The starting design was a 112-residue nanobody (VHH) modelled against a cupin type-2 domain-containing protein from Bradyrhizobium.

Target sequence: MKTTFGLLLAVLLSLPANAQDSPFRKELKRADLTGTNLEVITSISEIKPGESSTLHIHHGEESFYVLEGGTIERPDGQQVPFPTATTGINVRDMPHGAFKVVGDATIKILTVHIVDKGKPLYDRSPSK

Starting nanobody: EVQLVESGGGLVQAGGSLRLSCVASGITSKLLYMAWYRQPPGNERDWVATIDGNVLYYADSVKGRFTVSRDNAKNTLYLQMNSLEPEDTATYYCWDKDSQIWGQGTLVTVSS

Co-folded model of the target and the binder:
Amino acid sequence: MKTTFGLLLAVLLSLPANAQDSPFRKELKRADLTGTNLEVITSISEIKPGESSTLHIHHGEESFYVLEGGTIERPDGQQVPFPTATTGINVRDMPHGAFKVVGDATIKILTVHIVDKGKPLYDRSPSK
Amino acid sequence: EVQLVESGGGLVQAGGSLRLSCVASGITSKLLYMAWYRQPPGNERDWVATIDGNVLYYADSVKGRFTVSRDNAKNTLYLQMNSLEPEDTATYYCWDKDSQIWGQGTLVTVSS
Repeated sequence: MKTTFGLLLAVLLSLPANAQDSPFRKELKRADLTGTNLEVITSISEIKPGESSTLHIHHGEESFYVLEGGTIERPDGQQVPFPTATTGINVRDMPHGAFKVVGDATIKILTVHIVDKGKPLYDRSPSK
Repeated sequence: EVQLVESGGGLVQAGGSLRLSCVASGITSKLLYMAWYRQPPGNERDWVATIDGNVLYYADSVKGRFTVSRDNAKNTLYLQMNSLEPEDTATYYCWDKDSQIWGQGTLVTVSS
């Protein structure tokens, strides 16, 4: 019985991280893009100081808008502002999203993904 | 305003090399986050390589054969393509994250 409880706890703790998603993203809405094989996903991501977003791709475009900005550390170690109201589009299959939040502010990002149905939303970047 | 102009495409035999250039104009700046894509004839545009500051990423199909570099004094991004294969035939485009602008493309044809 103790071993069974320990195994259940270890299985829960040892389950692979969802490589197809982010621990920071909360999905708000999802719908098919009419007339296509694409889906539209609206989410908010919250990334606290000391937390890191990992490198990934999407199987389609991601439009983002920074709701609450902060400071990030880029993969090369540079710390740069990531201001509120920053916006852009991450293009299909482009590796992105590798940064650490530094300073005192939680970064909050609204995202809209327009991506291939039936594929993981987050996928591993090609190994480089 | 901002323009990206690719050049250096052409016809090359399999196993050969080409160097593509992407010259940025109207930028005040920083070719900090840029990518190469390619569009094979009759196909969709595929990601090839990205430069993010000093960090480089490559598609598996080109890793070890292609090298991205940047010359900020010339506002130019380069793609060195070695050991070219017929499957590398495509129009090659550069893209700049900050401006969200694409170049017009340069055609690479790999024969044999």

Residues are numbered sequentially along each chain, with no antibody scheme. All structures and shifts in binding were computed, not measured, and reflect how a structure prediction model rated each variant's interface.

The nanobody met the target with both its framework and its CDR loops. Its Y37, W47, W95 and W102 gathered around the target loop running from V91 to P95, while Y33 and Y37 hydrogen bonded to that loop's backbone. In CDR3, K97 and Q100 formed hydrogen bonds to the preceding target strand, at N90 and I89 respectively.

The target's R74 lay against binder L32 and made a salt bridge with binder D52. In CDR2, V55 rested on target P75, and Y57 on target L55 and P95. Framework K63 reached S127 and K128 in the target's C-terminal tail.

## Candidate 1: position 100

Changing Q to M at position 100 was computed to be unfavorable. The glutamine in CDR3 had both leaned on target I89 and hydrogen bonded to its backbone. Methionine kept the packing but has no amide to make the bond, which suggests that the polar contact with this strand mattered. The starting design stayed in place.

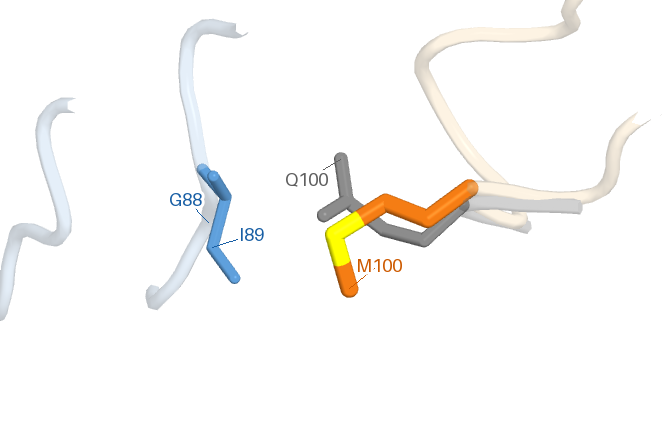
Q to M at position 100 beside target G88 and I89, with the old side chain in gray, the new one in orange and target residues in blue. The close-ups each come from a single predicted structure, whose polar contacts are dashed; the discussion ignores those that don't recur across predictions.

## Candidate 2: position 55

With V to R at position 55, predicted affinity was far lower. Valine had offered a small nonpolar surface to the ring of target P75. A long, charged arginine may suit that spot poorly, but the model could not place this candidate reliably, so its contacts could not be read.

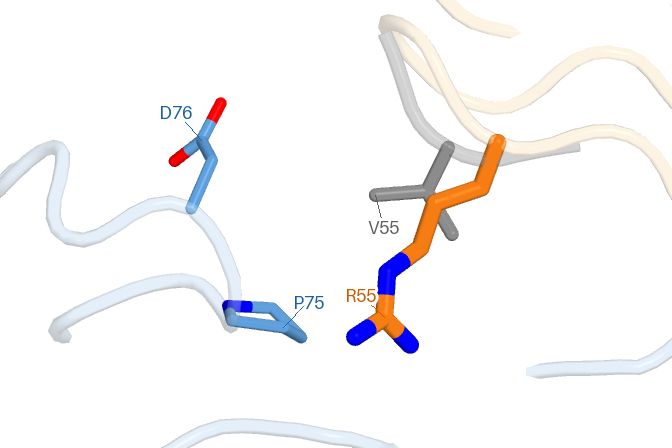
V to R at position 55, with target P75 and D76.

## Candidate 3: position 57

Computed binding went down sharply after a change of Y to F at position 57. The tyrosine had lain against target L55 and P95, and phenylalanine differs only in lacking the hydroxyl. That group had shown no hydrogen bond to the target and the new complex was uncertain, so the contacts do not explain so large a loss.

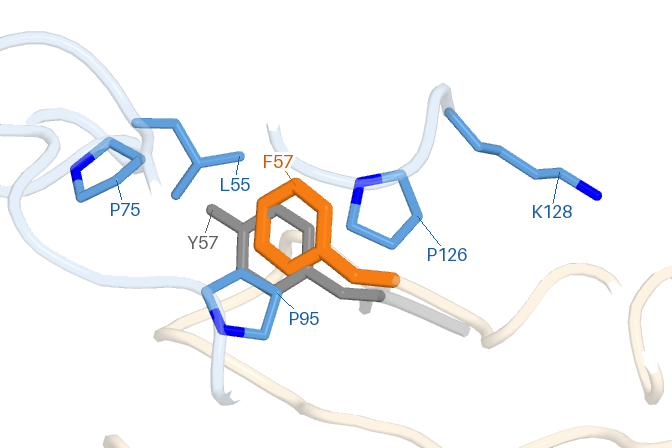
Y to F at position 57, among target L55, P75, P95, P126 and K128.

## Candidate 4: position 95

A change of W to I at position 95 was computed to be strongly unfavorable. This CDR3 tryptophan had covered target V91 and M94. No dependable arrangement emerged with isoleucine, but a plausible reading is that the smaller, branched side chain could not span the two hydrophobic residues as the broad indole had.

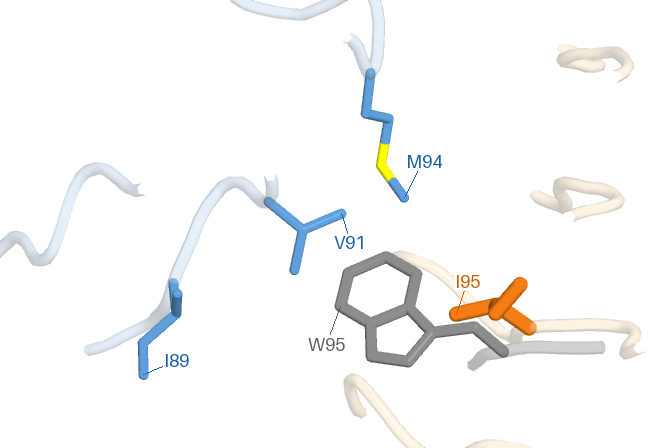
W to I at position 95, with target I89, V91 and M94.

## Candidate 5: positions 55, 56 and 58

This candidate combined V to Y at position 55, L to M at position 56 and Y to S at position 58, and its predicted affinity was lower. The new tyrosine extended valine's contact with target P75 to D76 and K128. Methionine only grazed target K128, as leucine had, and serine kept a faint contact with P126 alone, where tyrosine had brushed P126 to K128. Wider contact at one position did not make a better design, though no single change can be blamed.

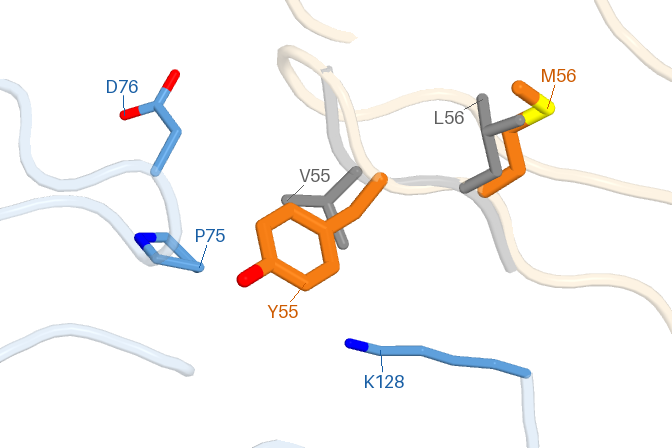
V to Y at position 55 and L to M at position 56, with target P75, D76 and K128.

## Candidate 6: position 56

Changing L to G at position 56 left computed binding essentially unchanged. Both residues only skimmed target K128, so the leucine side chain probably contributed little. Elsewhere, binder K97 gained contact with target M94, while binder V55 and Y57 let go of P75 and P95 respectively. The change was not kept.

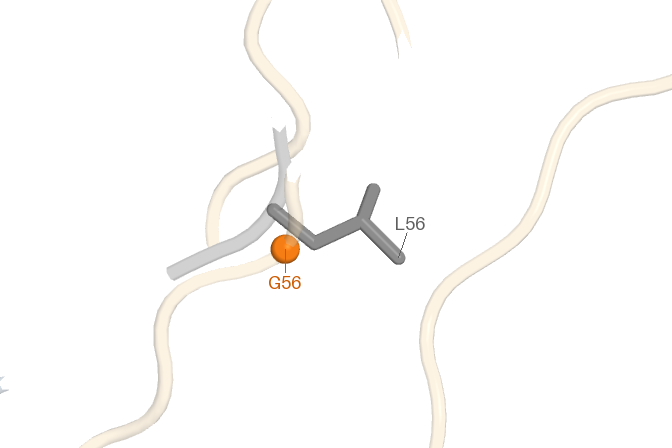
L to G at position 56, with no target residue near enough to be drawn.

## Candidate 7: positions 32, 57 and 58

Together, L to I at position 32, Y to Q at position 57 and Y to N at position 58 were computed to be unfavorable. Isoleucine scarcely reached target R74, glutamine held target L55 but lost P95, and asparagine made no lasting contact. Binder W47 also lost target M94, and K97 lost its hydrogen bond to N90. The interface thinned in several places, and the share of each change is unknown.

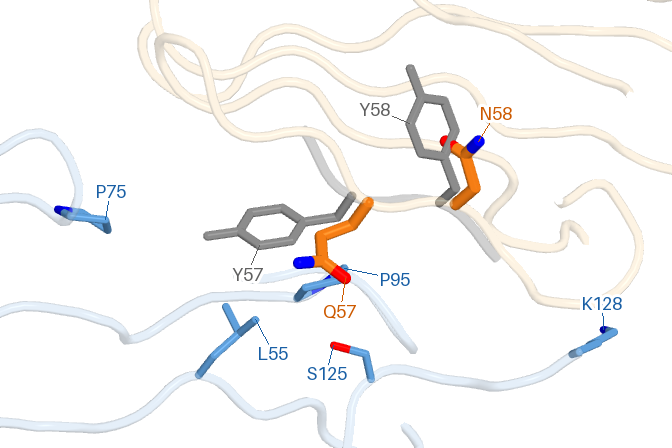
Y to Q at position 57 and Y to N at position 58, with target L55, P75, P95, S125 and K128.

## Candidate 8: positions 57, 58 and 59

After Y to K at position 57, Y to R at position 58 and A to L at position 59, computed binding went down steeply. Of the original residues, only Y57 had been firmly engaged, while Y58 and A59 lightly touched the target's tail. Trading two rings for flexible positive side chains near target K128 may have hurt, but the modelled complex was too uncertain to tell.

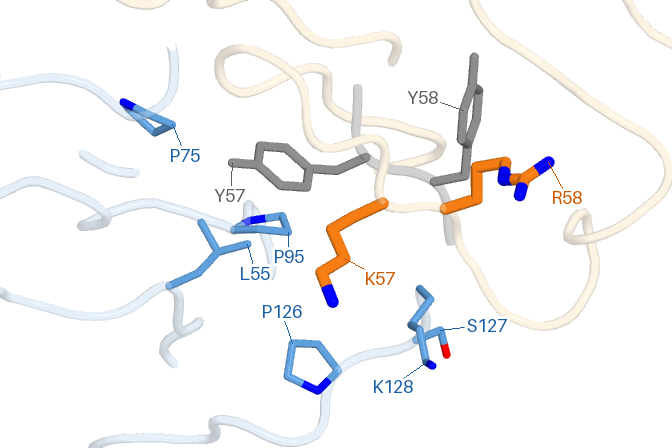
Y to K at position 57 and Y to R at position 58, with target L55, P75, P95 and P126 to K128.

## Candidate 9: positions 52, 54 and 100

The changes D to Q at position 52, N to Y at position 54 and Q to L at position 100 gave a much lower predicted affinity. They removed the charge that had paired with target R74 and the amide that had bonded to target I89, and added bulk where asparagine had just reached target D76. Any of these could have contributed, and the model found no trustworthy placement.

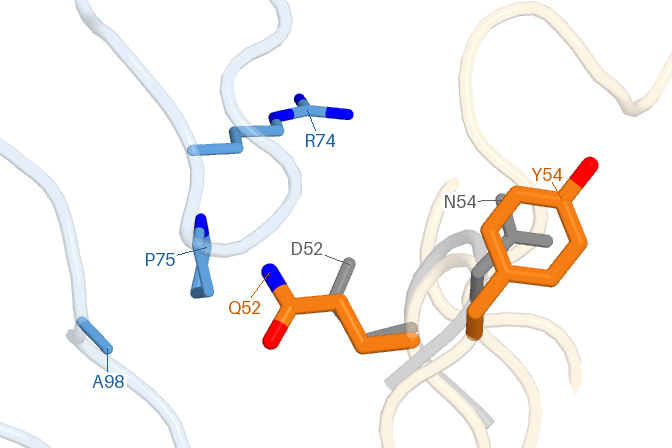
D to Q at position 52 and N to Y at position 54, with target R74, P75 and A98.

## Candidate 10: position 56

Changing L to P at position 56 was computed to be favorable. Proline, like leucine, hardly touched target K128, and the differences appeared elsewhere. Binder Y33 gained packing with target P95 and K97 with M94, while binder V55 left P75 and K97 lost its bond to N90. Since glycine had been neutral here, proline may have helped by restricting the CDR2 backbone. This became the best design so far.

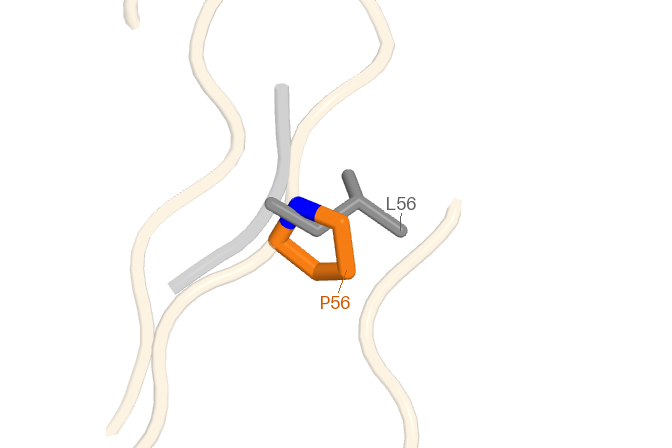
L to P at position 56, with no target residue close enough to appear.

## Candidate 11: position 53

With G to I at position 53 added to the P56 design, computed binding went down. Glycine had made only slight contact with target R74, whereas isoleucine lay against both R74 and D76. The added contacts do not account for the loss, though a branched residue may have strained a loop that relied on glycine's flexibility.

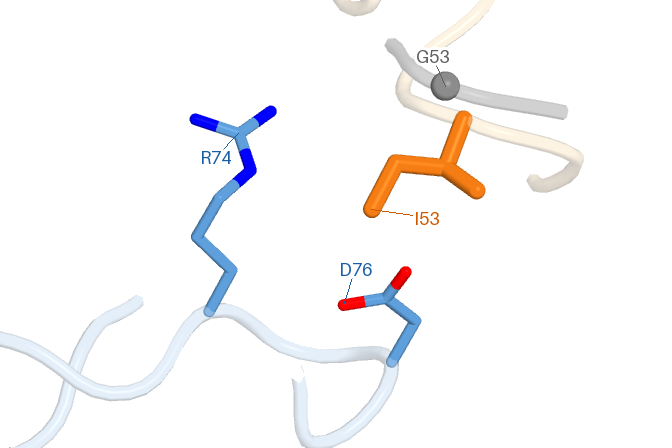
G to I at position 53, with target R74 and D76.

## Candidate 12: position 52

For D to I at position 52, predicted affinity was far lower. Isoleucine settled against target P75, but the salt bridge to R74 was gone. Binder Y33 shifted its packing from target M94 and P95 to H96, and Y57 lost P95, although K97 regained its bond to N90. Leaving the target's arginine without an acidic partner was a likely cost.

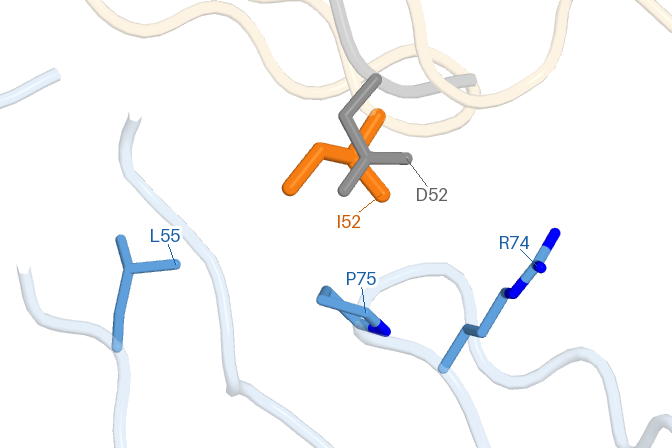
D to I at position 52, with target L55, R74 and P75.

## Candidate 13: positions 30, 32 and 52

This candidate combined K to D at position 30, L to Y at position 32 and D to I at position 52, and computed binding went up. Lysine had made no stable contact, but the new D30 formed a salt bridge with target R74. Y32 extended leucine's packing on R74 across P75 and D76 and hydrogen bonded to the D76 backbone, while I52 lay on target P95. Binder K97 regained its bond to N90, and Y33 lost its hold on M94 and P95.

The same isoleucine had been strongly unfavorable alone, so the two CDR1 changes together made the difference, probably in part by giving R74 a new acidic partner. All three were carried forward with P56 as the best design so far.

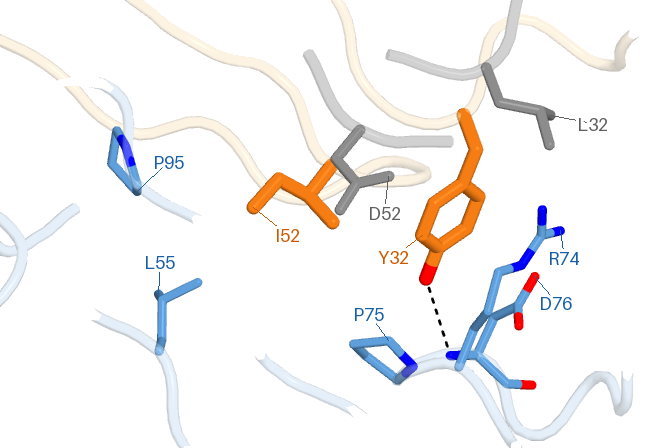
L to Y at position 32 and D to I at position 52, with target L55, R74, P75, D76 and P95.

## Candidate 14: position 57

A change of Y to P at position 57 was computed to be unfavorable. Proline kept contact with target P95 but not target L55. Binder W47 lost M94 and I52 lost P95, and new contacts from binder Y33 to target M94, P95 and H96 did not make up for it. Every candidate that replaced Y57 had fared worse, pointing to a preference for tyrosine itself.

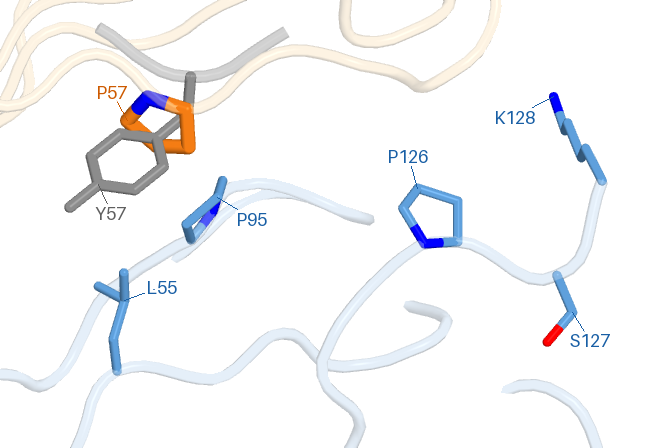
Y to P at position 57, with target L55, P95 and P126 to K128.

## Candidate 15: position 32

With Y to F at position 32, predicted affinity was about the same. Phenylalanine still covered target R74, P75 and D76 but could not bond to the D76 backbone, and binder Y57 picked up contact with K128. The ring therefore seemed to matter more than the hydroxyl here. Tyrosine was retained.

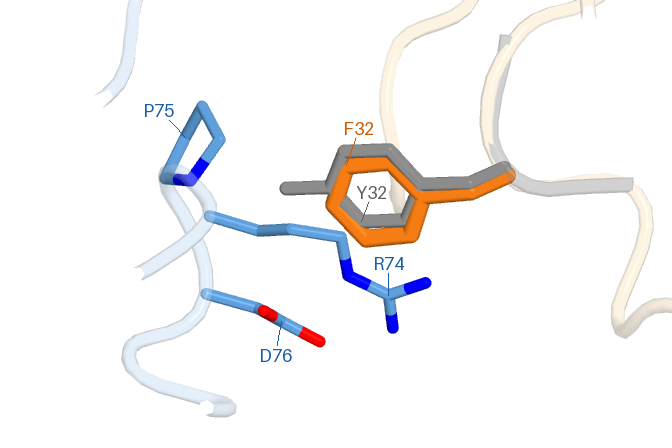
Y to F at position 32, with target R74, P75 and D76.

## Candidate 16: position 33

Changing Y to E at position 33 was computed to be neutral. In the best design so far, the tyrosine only brushed target P75 and the stretch from P95 to A98, and glutamate sat just as loosely by M94, P95 and H96. Such light contact may explain why very different chemistry was tolerated. The change was not adopted.

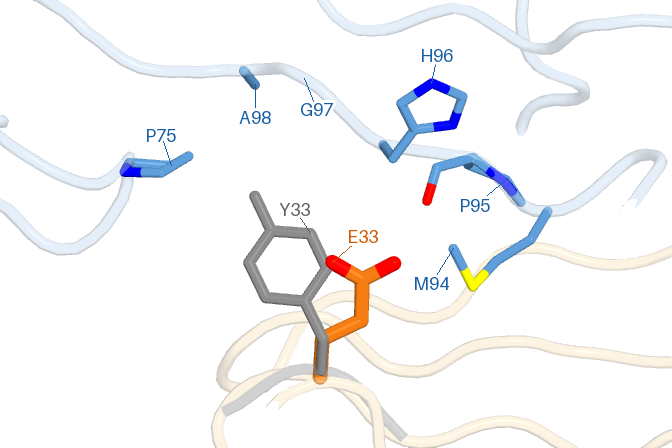
Y to E at position 33, with target P75 and M94 to A98.

## Candidate 17: position 56

After P to E at position 56, computed binding went down. Glutamate remained at the fringe of target K128 and formed no salt bridge despite the opposite charges, while binder W47 lost contact with M94. This fits the idea that position 56 acted through loop shape, and proline stayed.

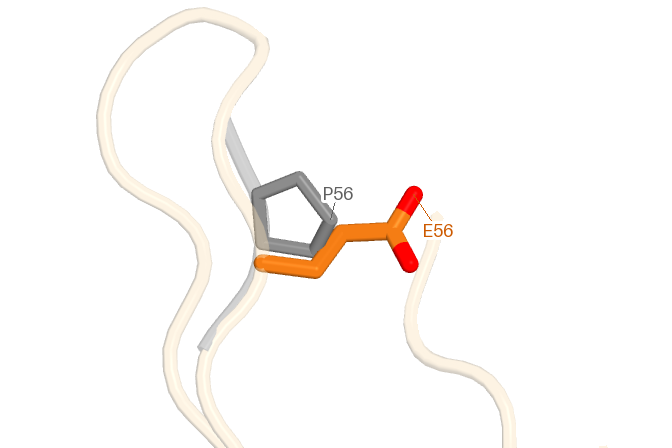
P to E at position 56, with no target residue near enough to be shown.

## Candidate 18: position 97

With K to Q at position 97, predicted affinity was higher. Lysine had bonded to target N90 and leaned on M94. Glutamine gave up that packing, kept the N90 bond and added one to the I89 backbone. An amide can both donate and accept hydrogen bonds, which probably suited this strand. Binder Y33 also gained contact with R74, and Y57 with K128. This became the best design so far.

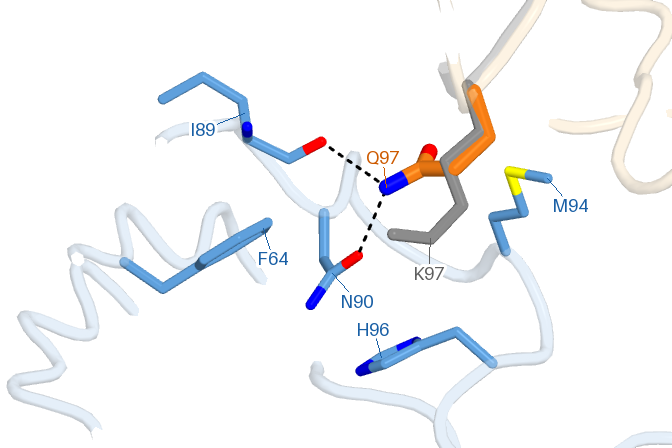
K to Q at position 97, with target F64, I89, N90, M94 and H96.

## Candidate 19: position 58

Changing Y to L at position 58 left computed binding roughly level. Tyrosine had skimmed target P126, S127 and K128, and leucine skimmed the first two, suggesting a peripheral position with little need for a ring. The change was not kept.

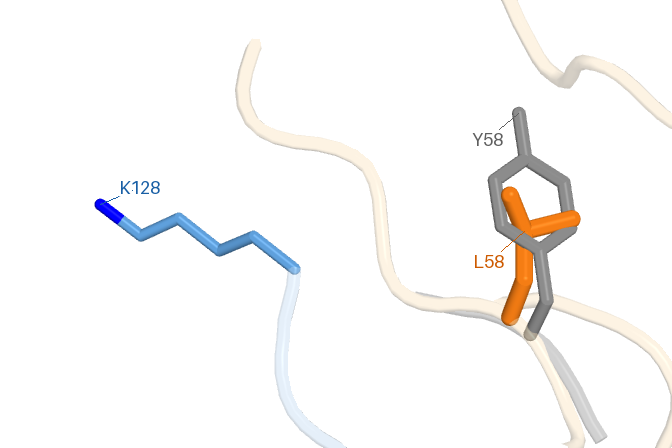
Y to L at position 58, with target K128.

## The resulting design

Candidate 18 was the best overall, with a far higher predicted affinity than the start and a confidently modelled interface. It carried K to D at position 30, L to Y at position 32, D to I at position 52, L to P at position 56 and K to Q at position 97.

Final nanobody: EVQLVESGGGLVQAGGSLRLSCVASGITSDLYYMAWYRQPPGNERDWVATIIGNVPYYADSVKGRFTVSRDNAKNTLYLQMNSLEPEDTATYYCWDQDSQIWGQGTLVTVSS

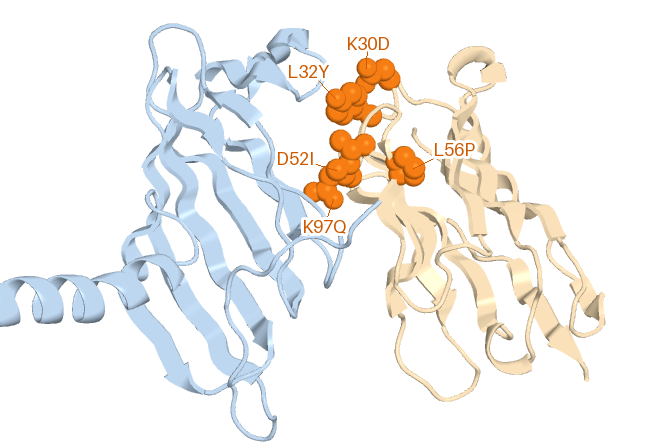
The whole final complex, with the target in pale blue, the binder in pale orange and the side chains that differ from the start as orange spheres.

Against this target, the predictions favored an aromatic core of binder Y37, W47, W95 and W102 around the target's V91 to P95 loop, although only W95 was tested. Beside that core they favored tyrosine at position 57, where even phenylalanine fell far short. Target R74 appeared to need an acidic partner, supplied from binder position 52 or 30, and either tyrosine or phenylalanine at position 32 could cover target R74 to D76. Glutamines at positions 97 and 100 suited the target strand at I89 and N90, and proline was preferred at position 56 despite making almost no contact. Positions 33 and 58 tolerated the single changes tried.

The predictions argued against shrinking binder W95, replacing Y57, giving up the amide at position 100, or placing arginine at position 55, isoleucine at 53 or glutamate at 56. They accepted a hydrophobic residue at position 52 only alongside the CDR1 changes that kept target R74 paired and covered.